A nanobody against an LprI-like domain, variant by variant

The starting design was a nanobody of 125 residues, sitting against a largely helical surface of its target, the lysozyme inhibitor LprI-like N-terminal domain-containing protein from Chromobacterium alticapitis. Every structure and outcome here was computed, with no experimental affinity data behind it.

The target sequence: MRWPGMGKLGWIGMAGGWLMAASSVLAGPEQPEYQCGQQYRTTQDISDCLGKVVDNLELELTRYLEAAQRRIDRENDKKPDLQGEQAAWRQCVSAHCGDAYDYWRDGSIPYIEAPLCSIRLARERTHHIWEAFLTYPDSTPPLLPEPQL

The starting nanobody: DVQLVESGGGSVQAGGSLRLSCAASGKTNGIFAMGWFRQAPGKEREGVAAGNFISGSTYYADSVKGRFTVSLDNAENTVYLQMNSLKPEDTALYYCAAGLFFSSLLLKPSRYDYWGQGTQVTVSS

A model of the two together, with the target as the first chain:
Amino acid sequence: MRWPGMGKLGWIGMAGGWLMAASSVLAGPEQPEYQCGQQYRTTQDISDCLGKVVDNLELELTRYLEAAQRRIDRENDKKPDLQGEQAAWRQCVSAHCGDAYDYWRDGSIPYIEAPLCSIRLARERTHHIWEAFLTYPDSTPPLLPEPQL
Amino acid sequence: DVQLVESGGGSVQAGGSLRLSCAASGKTNGIFAMGWFRQAPGKEREGVAAGNFISGSTYYADSVKGRFTVSLDNAENTVYLQMNSLKPEDTALYYCAAGLFFSSLLLKPSRYDYWGQGTQVTVSS
Repeated sequence: MRWPGMGKLGWIGMAGGWLMAASSVLAGPEQPEYQCGQQYRTTQDISDCLGKVVDNLELELTRYLEAAQRRIDRENDKKPDLQGEQAAWRQCVSAHCGDAYDYWRDGSIPYIEAPLCSIRLARERTHHIWEAFLTYPDSTPPLLPEPQL
Repeated sequence: DVQLVESGGGSVQAGGSLRLSCAASGKTNGIFAMGWFRQAPGKEREGVAAGNFISGSTYYADSVKGRFTVSLDNAENTVYLQMNSLKPEDTALYYCAAGLFFSSLLLKPSRYDYWGQGTQVTVSS
């Protein structure tokens, strides 16, 4: 028995090119990782480009973590342990992104998809740290700018 | 977790060679890079050589270029360091490290999440 609807989906109106064009046309120039595939052609050059994106995001996350720890050390005698929290977060990201890589490894471009997983999670992490520790409940400006997602 | 086991250290005269190996075990599917670091007494741990399992790129400290070769076995999650033309200043405790995140800074210790116990390399004059 064949899969029902496989040849009868209205996806012909999608014209596969629209899906590809949407990803290409709407890819934001604001996100440097999407530029790596446009600027480079070899696996090594694309991978090195994506590695630099990860390195820059980890540098930014470190900057936000250090600012948050400085505020905690000044303002809280219970002293939350952001270093320990960050270690647990890295373990979680590695487990998830490693499993996602293994699940998709033969059906995609893994040297692009693997670092994209950590890139997305690193941006979210920086924003969570900012929201939790670097903002105020009143109109006082945050200690650092809101990080871009 | 990931466990790293180094082997191949020892004593050798200047000009000699040694080959280090390090096997990763445990949940290794999250490892993107492995590298070799060294620490001499009274000095900070420094990057020696490293490789990216996904791209195959390799990186070397200037002090070891042309003498040391790192190689990767993706199937076994193992990294090797062939050390030729050894000098007394290469004497150090050598550590294997594994990194969970993609990076272009693979000679930086801060990019690595798991560390081996170290294997001693001693080069006598």

Numbering runs sequentially along each chain, without an antibody scheme. In the binder's CDR1, Lys27 and Asn29 met the target's acidic Asp99 and Asp102. In CDR2, Ile54 lay against the target's Tyr101 and Tyr111. CDR3 supplied Phe101 and Phe102 for packing, while Ser103, Ser104 and Arg111 gathered around the target's Asp55. This design was our first reference, meaning the best so far, on which each variant was built.

We began in CDR2, with serine 55 to aspartate. With this change applied, contact with the target was predicted to weaken. The serine had only grazed the target's Ser47, and the variant had no reliable pose, so any cost of burying a charge there remains an inference.

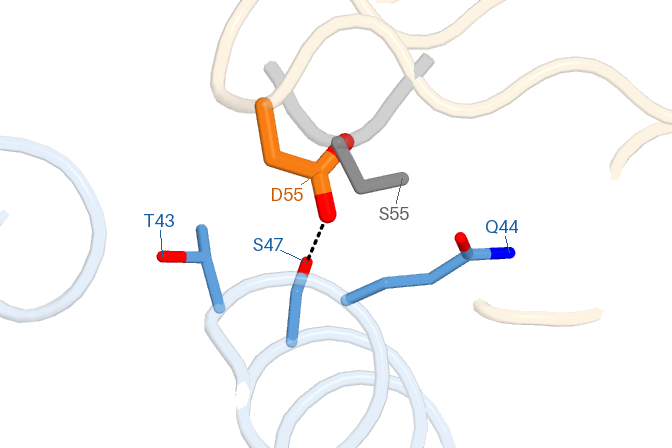
Binder serine 55 to aspartate beside target Thr43, Gln44 and Ser47, with the old side chain gray, the new one orange and target residues blue. Here and below, any dashes link polar atoms that lie close in one sampled model; a bond that most other predictions lack is treated as absent in the text.

Next came glycine 30 to aspartate with tyrosine 114 to aspartate. Taken as a pair, these were expected to bind far less tightly than the reference. Gly30 had brushed the target's Ser94 and Gly98, and Tyr114 had hydrogen-bonded to its Gln91. No dependable pose emerged, and neither change could be singled out.

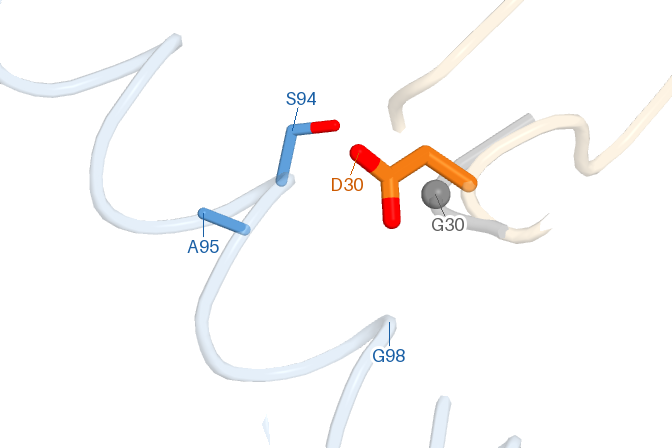
Binder glycine 30 to aspartate, with target Ser94, Ala95 and Gly98.

Another variant joined lysine 27 to glutamate with serine 104 to asparagine. In the modelled complex, it bound far less favorably. Its placement was uncertain, but glutamate would put a negative charge where lysine had paired with the target's Asp99. Asparagine might also have crowded the spot where serine bonded to the target's Asp55.

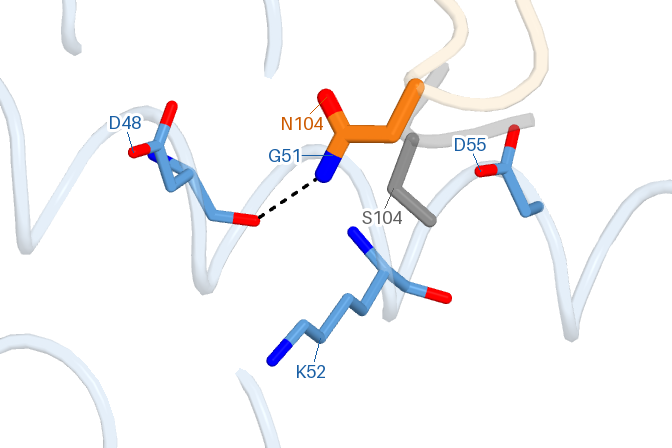
Binder serine 104 to asparagine, with target Asp48, Gly51, Lys52 and Asp55.

Then came isoleucine 54 to valine with serine 55 to glycine. Once these were introduced, the nanobody became a much tighter predicted binder, and the new reference. Valine kept the packing against the target's Tyr101 and Tyr111, while glycine lightly touched its Thr43, Gln44, Ser47 and Tyr111. Elsewhere, binder Phe32 gained the target's Cys97 and Gly98, and binder Ser57 reached its Ser47. The two smaller residues together may have let the loop settle closer.

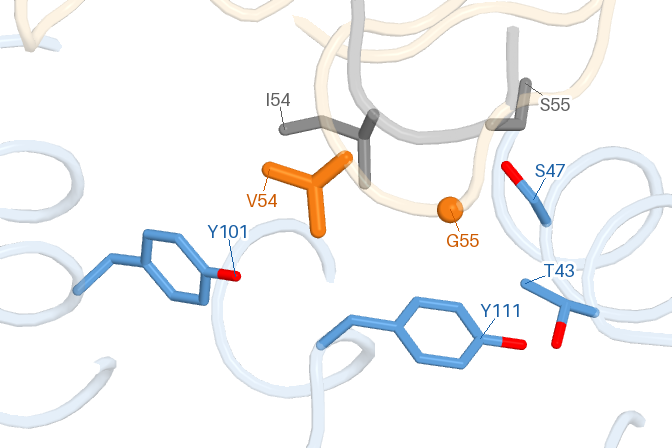
Binder isoleucine 54 to valine and serine 55 to glycine, with target Thr43, Ser47, Tyr101 and Tyr111.

In CDR3, phenylalanine 102 to isoleucine came with serine 104 to alanine. Under these changes, predicted affinity moved upward, and both were carried forward. Isoleucine kept the ring's contacts with the target's Ser47 and Pro115 and added its Gly51 and Val54, perhaps because a branched chain fitted the helix better. Alanine gave up a side-chain hydrogen bond to the target's Asp55 but kept the backbone one. In CDR2, the backbones of binder Val54 and Gly55 now bonded to the target's Ser47 and Gln44, respectively. The credit belonged to the pair.

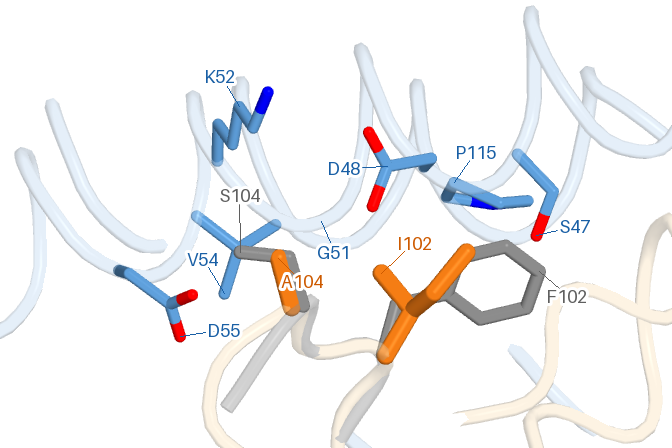
Binder phenylalanine 102 to isoleucine and serine 104 to alanine, with target Ser47, Gly51, Val54, Asp55 and Pro115.

The next change was glycine 55 to aspartate. When it was applied, contact with the target was predicted to weaken sharply. Aspartate packed against the target's Thr43 and Gln44 and bonded to the latter's backbone, but the bond between the two backbones disappeared. Binder Val54 also lost its hold on the target's Ser47 and Pro115. Both aspartate results at this position suggested little room for a charged side chain.

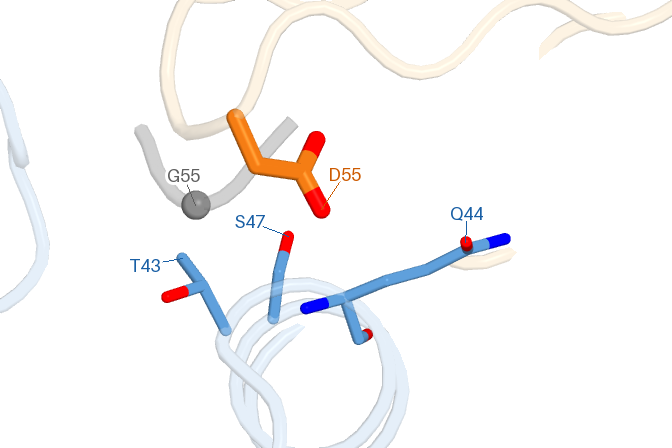
Binder glycine 55 to aspartate, with target Thr43, Gln44 and Ser47.

Serine 57 to glutamine was paired with serine 103 to arginine. Together, they were expected to bind much less tightly than the reference. The serines had hydrogen-bonded to the target's Ser47 and Asp55, respectively. Longer side chains may not have fitted, even with arginine's complementary charge, but there was no trustworthy pose to check.

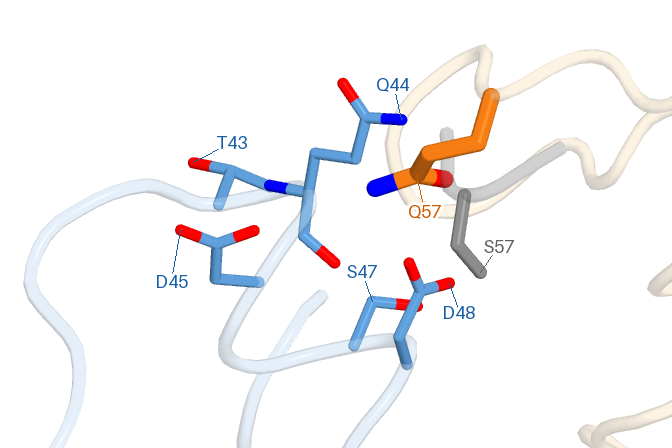
Binder serine 57 to glutamine, with target Gln44, Ser47 and Asp48.

Phenylalanine 101 to methionine followed. In the modelled complex, this variant bound about as favorably as the reference, which stayed in place. Methionine kept the target's Val54, Trp89 and Val93 while losing its Arg90 and Ser118. Covering that hydrophobic core apparently mattered more than having a ring.

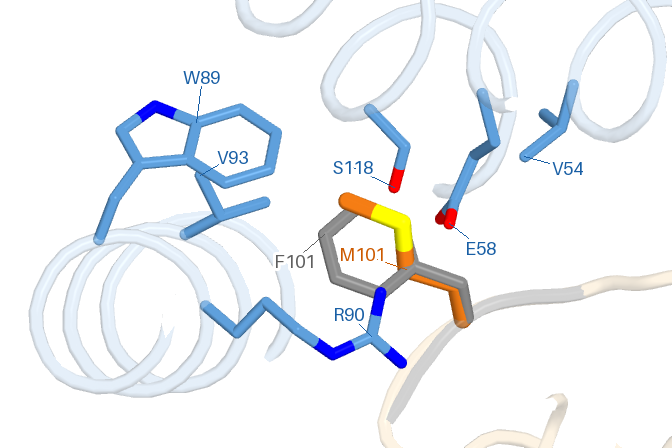
Binder phenylalanine 101 to methionine, with target Val54, Trp89, Arg90, Val93 and Ser118.

Next were glycine 56 to histidine and arginine 111 to leucine. Once they were introduced, the nanobody became a far weaker predicted binder, with no well-defined pose. Histidine added bulk where glycine had skimmed the target's Gln44 and Ser47, and leucine could not replace arginine's salt bridge to its Asp55. Either might have been responsible.

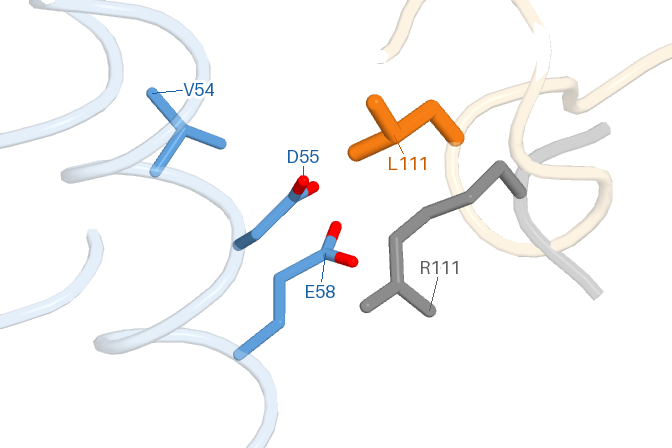
Binder arginine 111 to leucine, with target Val54, Asp55 and Glu58.

Then came leucine 105 to phenylalanine. Under this change, computed affinity moved downward. Both residues packed against the target's Asp55 and bonded to it through the backbone, so the contacts did not explain the loss.

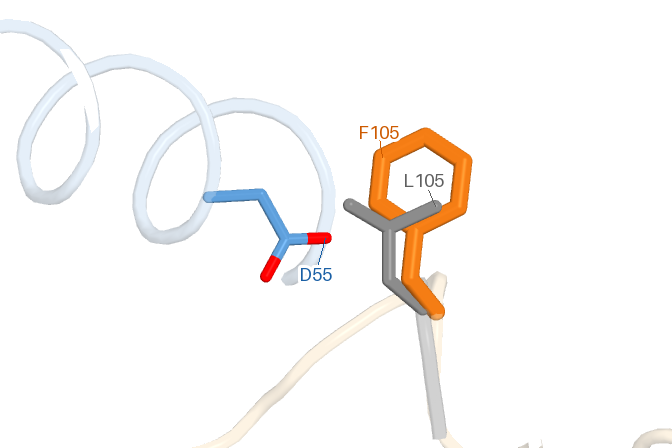
Binder leucine 105 to phenylalanine, with target Asp55.

Glycine 55 to serine was combined with serine 103 to leucine. With both applied, contact with the target was predicted to weaken greatly, and the pose became unreliable. Serine restored a side chain where glycine had bonded to the backbone of the target's Gln44, while leucine removed the hydroxyl that had bonded to its Asp55. Their effects could not be separated.

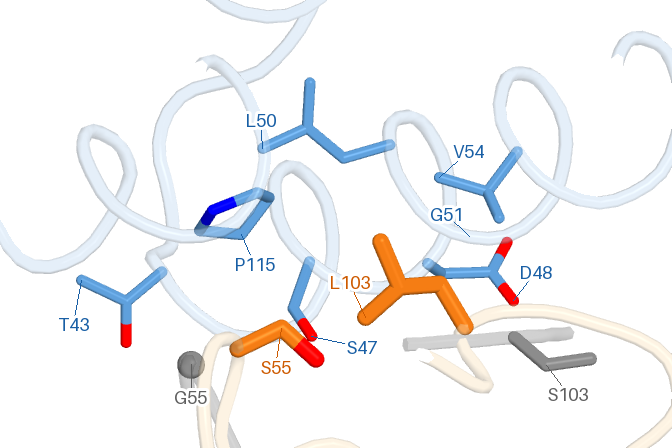
Binder serine 103 to leucine and glycine 55 to serine, laid onto the earlier design's pose, with target Thr43, Ser47, Leu50, Gly51 and Val54.

We also had phenylalanine 101 to arginine. Taken alone, this change was expected to make binding far looser. Arginine formed a salt bridge with the target's Glu58, but lay near the like charge of its Arg90 and abandoned its Val54, Trp89 and Val93. Binder Ser57 and Ile102 lost the target's Ser47, though new hydrogen bonds formed nearby. Methionine had held that hydrophobic patch, and a salt bridge seemed a poor substitute.

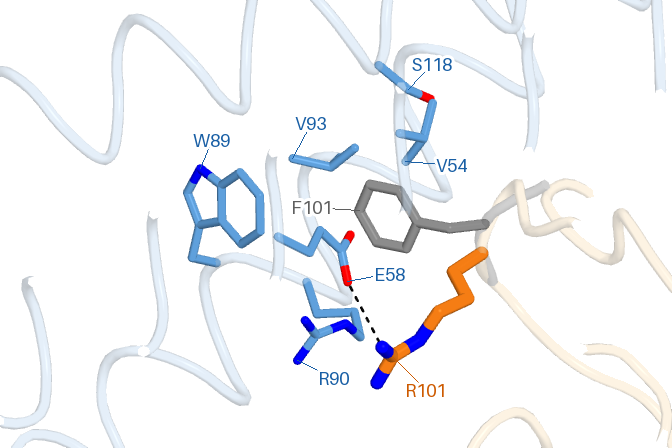
Binder phenylalanine 101 to arginine, with target Val54, Glu58, Trp89, Arg90 and Val93.

In CDR1 came phenylalanine 32 to methionine. In the modelled complex, this variant bound more favorably, and it became the reference. Methionine kept the target's Ala114 but lost its Cys97 and Gly98, while binder Lys27 gained packing against its Ala95. A flexible chain may have eased the loop's fit, although the contacts alone did not account for the gain.

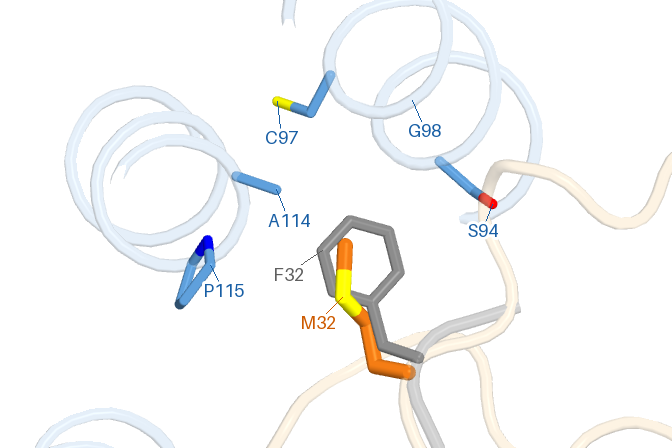
Binder phenylalanine 32 to methionine, with target Cys97, Gly98 and Ala114.

Asparagine 29 to aspartate came with tyrosine 114 to valine. Once both were introduced, the nanobody became a much weaker predicted binder. Asparagine had hydrogen-bonded to the target's Asp99 and Asp102, whereas aspartate faced them with a like charge. Valine made no lasting contact in place of tyrosine's bond to the target's Gln91. Repulsion was a plausible cause, but it was not tested separately.

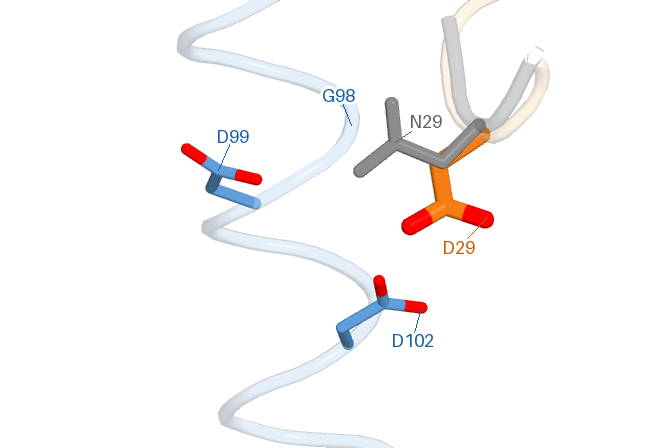
Binder asparagine 29 to aspartate, with target Gly98, Asp99 and Asp102.

Then there was tyrosine 114 to glutamate. Under this change, predicted affinity did not appreciably move, and the reference kept its tyrosine. Glutamate also hydrogen-bonded to the target's Gln91, suggesting that a polar group with enough reach could stand in for the ring.

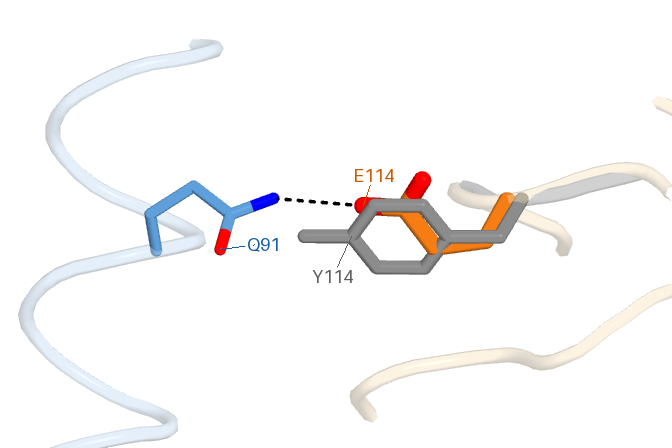
Binder tyrosine 114 to glutamate, with target Gln91.

The best design overall thus carried Met32, Val54, Gly55, Ile102 and Ala104. It was predicted to bind far better than the start, with a confidently modelled interface.

Its sequence: DVQLVESGGGSVQAGGSLRLSCAASGKTNGIMAMGWFRQAPGKEREGVAAGNFVGGSTYYADSVKGRFTVSLDNAENTVYLQMNSLKPEDTALYYCAAGLFISALLLKPSRYDYWGQGTQVTVSS

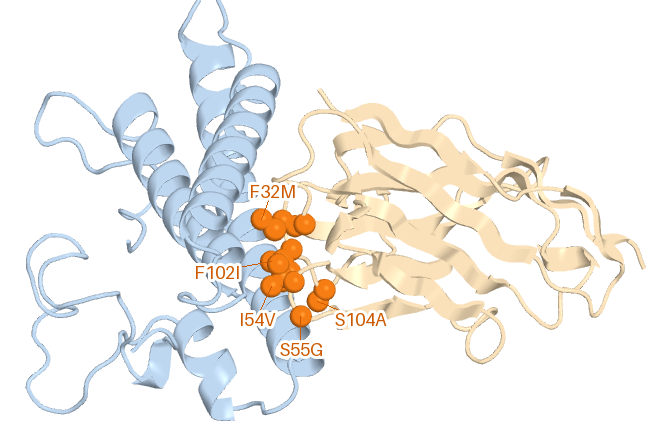
The whole final complex, with the target pale blue, the binder pale orange and side chains that differ from the start as orange spheres.

So what did this target want? The predictions favored hydrophobic side chains at the center: phenylalanine or methionine at binder position 101, over the target's Val54, Trp89 and Val93, and methionine at 32, against its Ala114. They also favored smaller residues in two pairs, binder Val54 with Gly55 and Ile102 with Ala104, in a design whose backbone bonded directly to the target's helix.

Around that center, the favored designs kept complementary polar partners: binder Lys27 and Asn29 for the target's Asp99 and Asp102, Ser57 for its Ser47, Ser103 and Arg111 for its Asp55, and a long hydrogen-bonding side chain at 114 for its Gln91. The predictions argued against aspartate at binder position 55, arginine at 101 and phenylalanine at 105. Less directly, since these changes came in pairs, they discouraged acidic residues in CDR1 and added bulk at positions 56, 57, 103 and 104.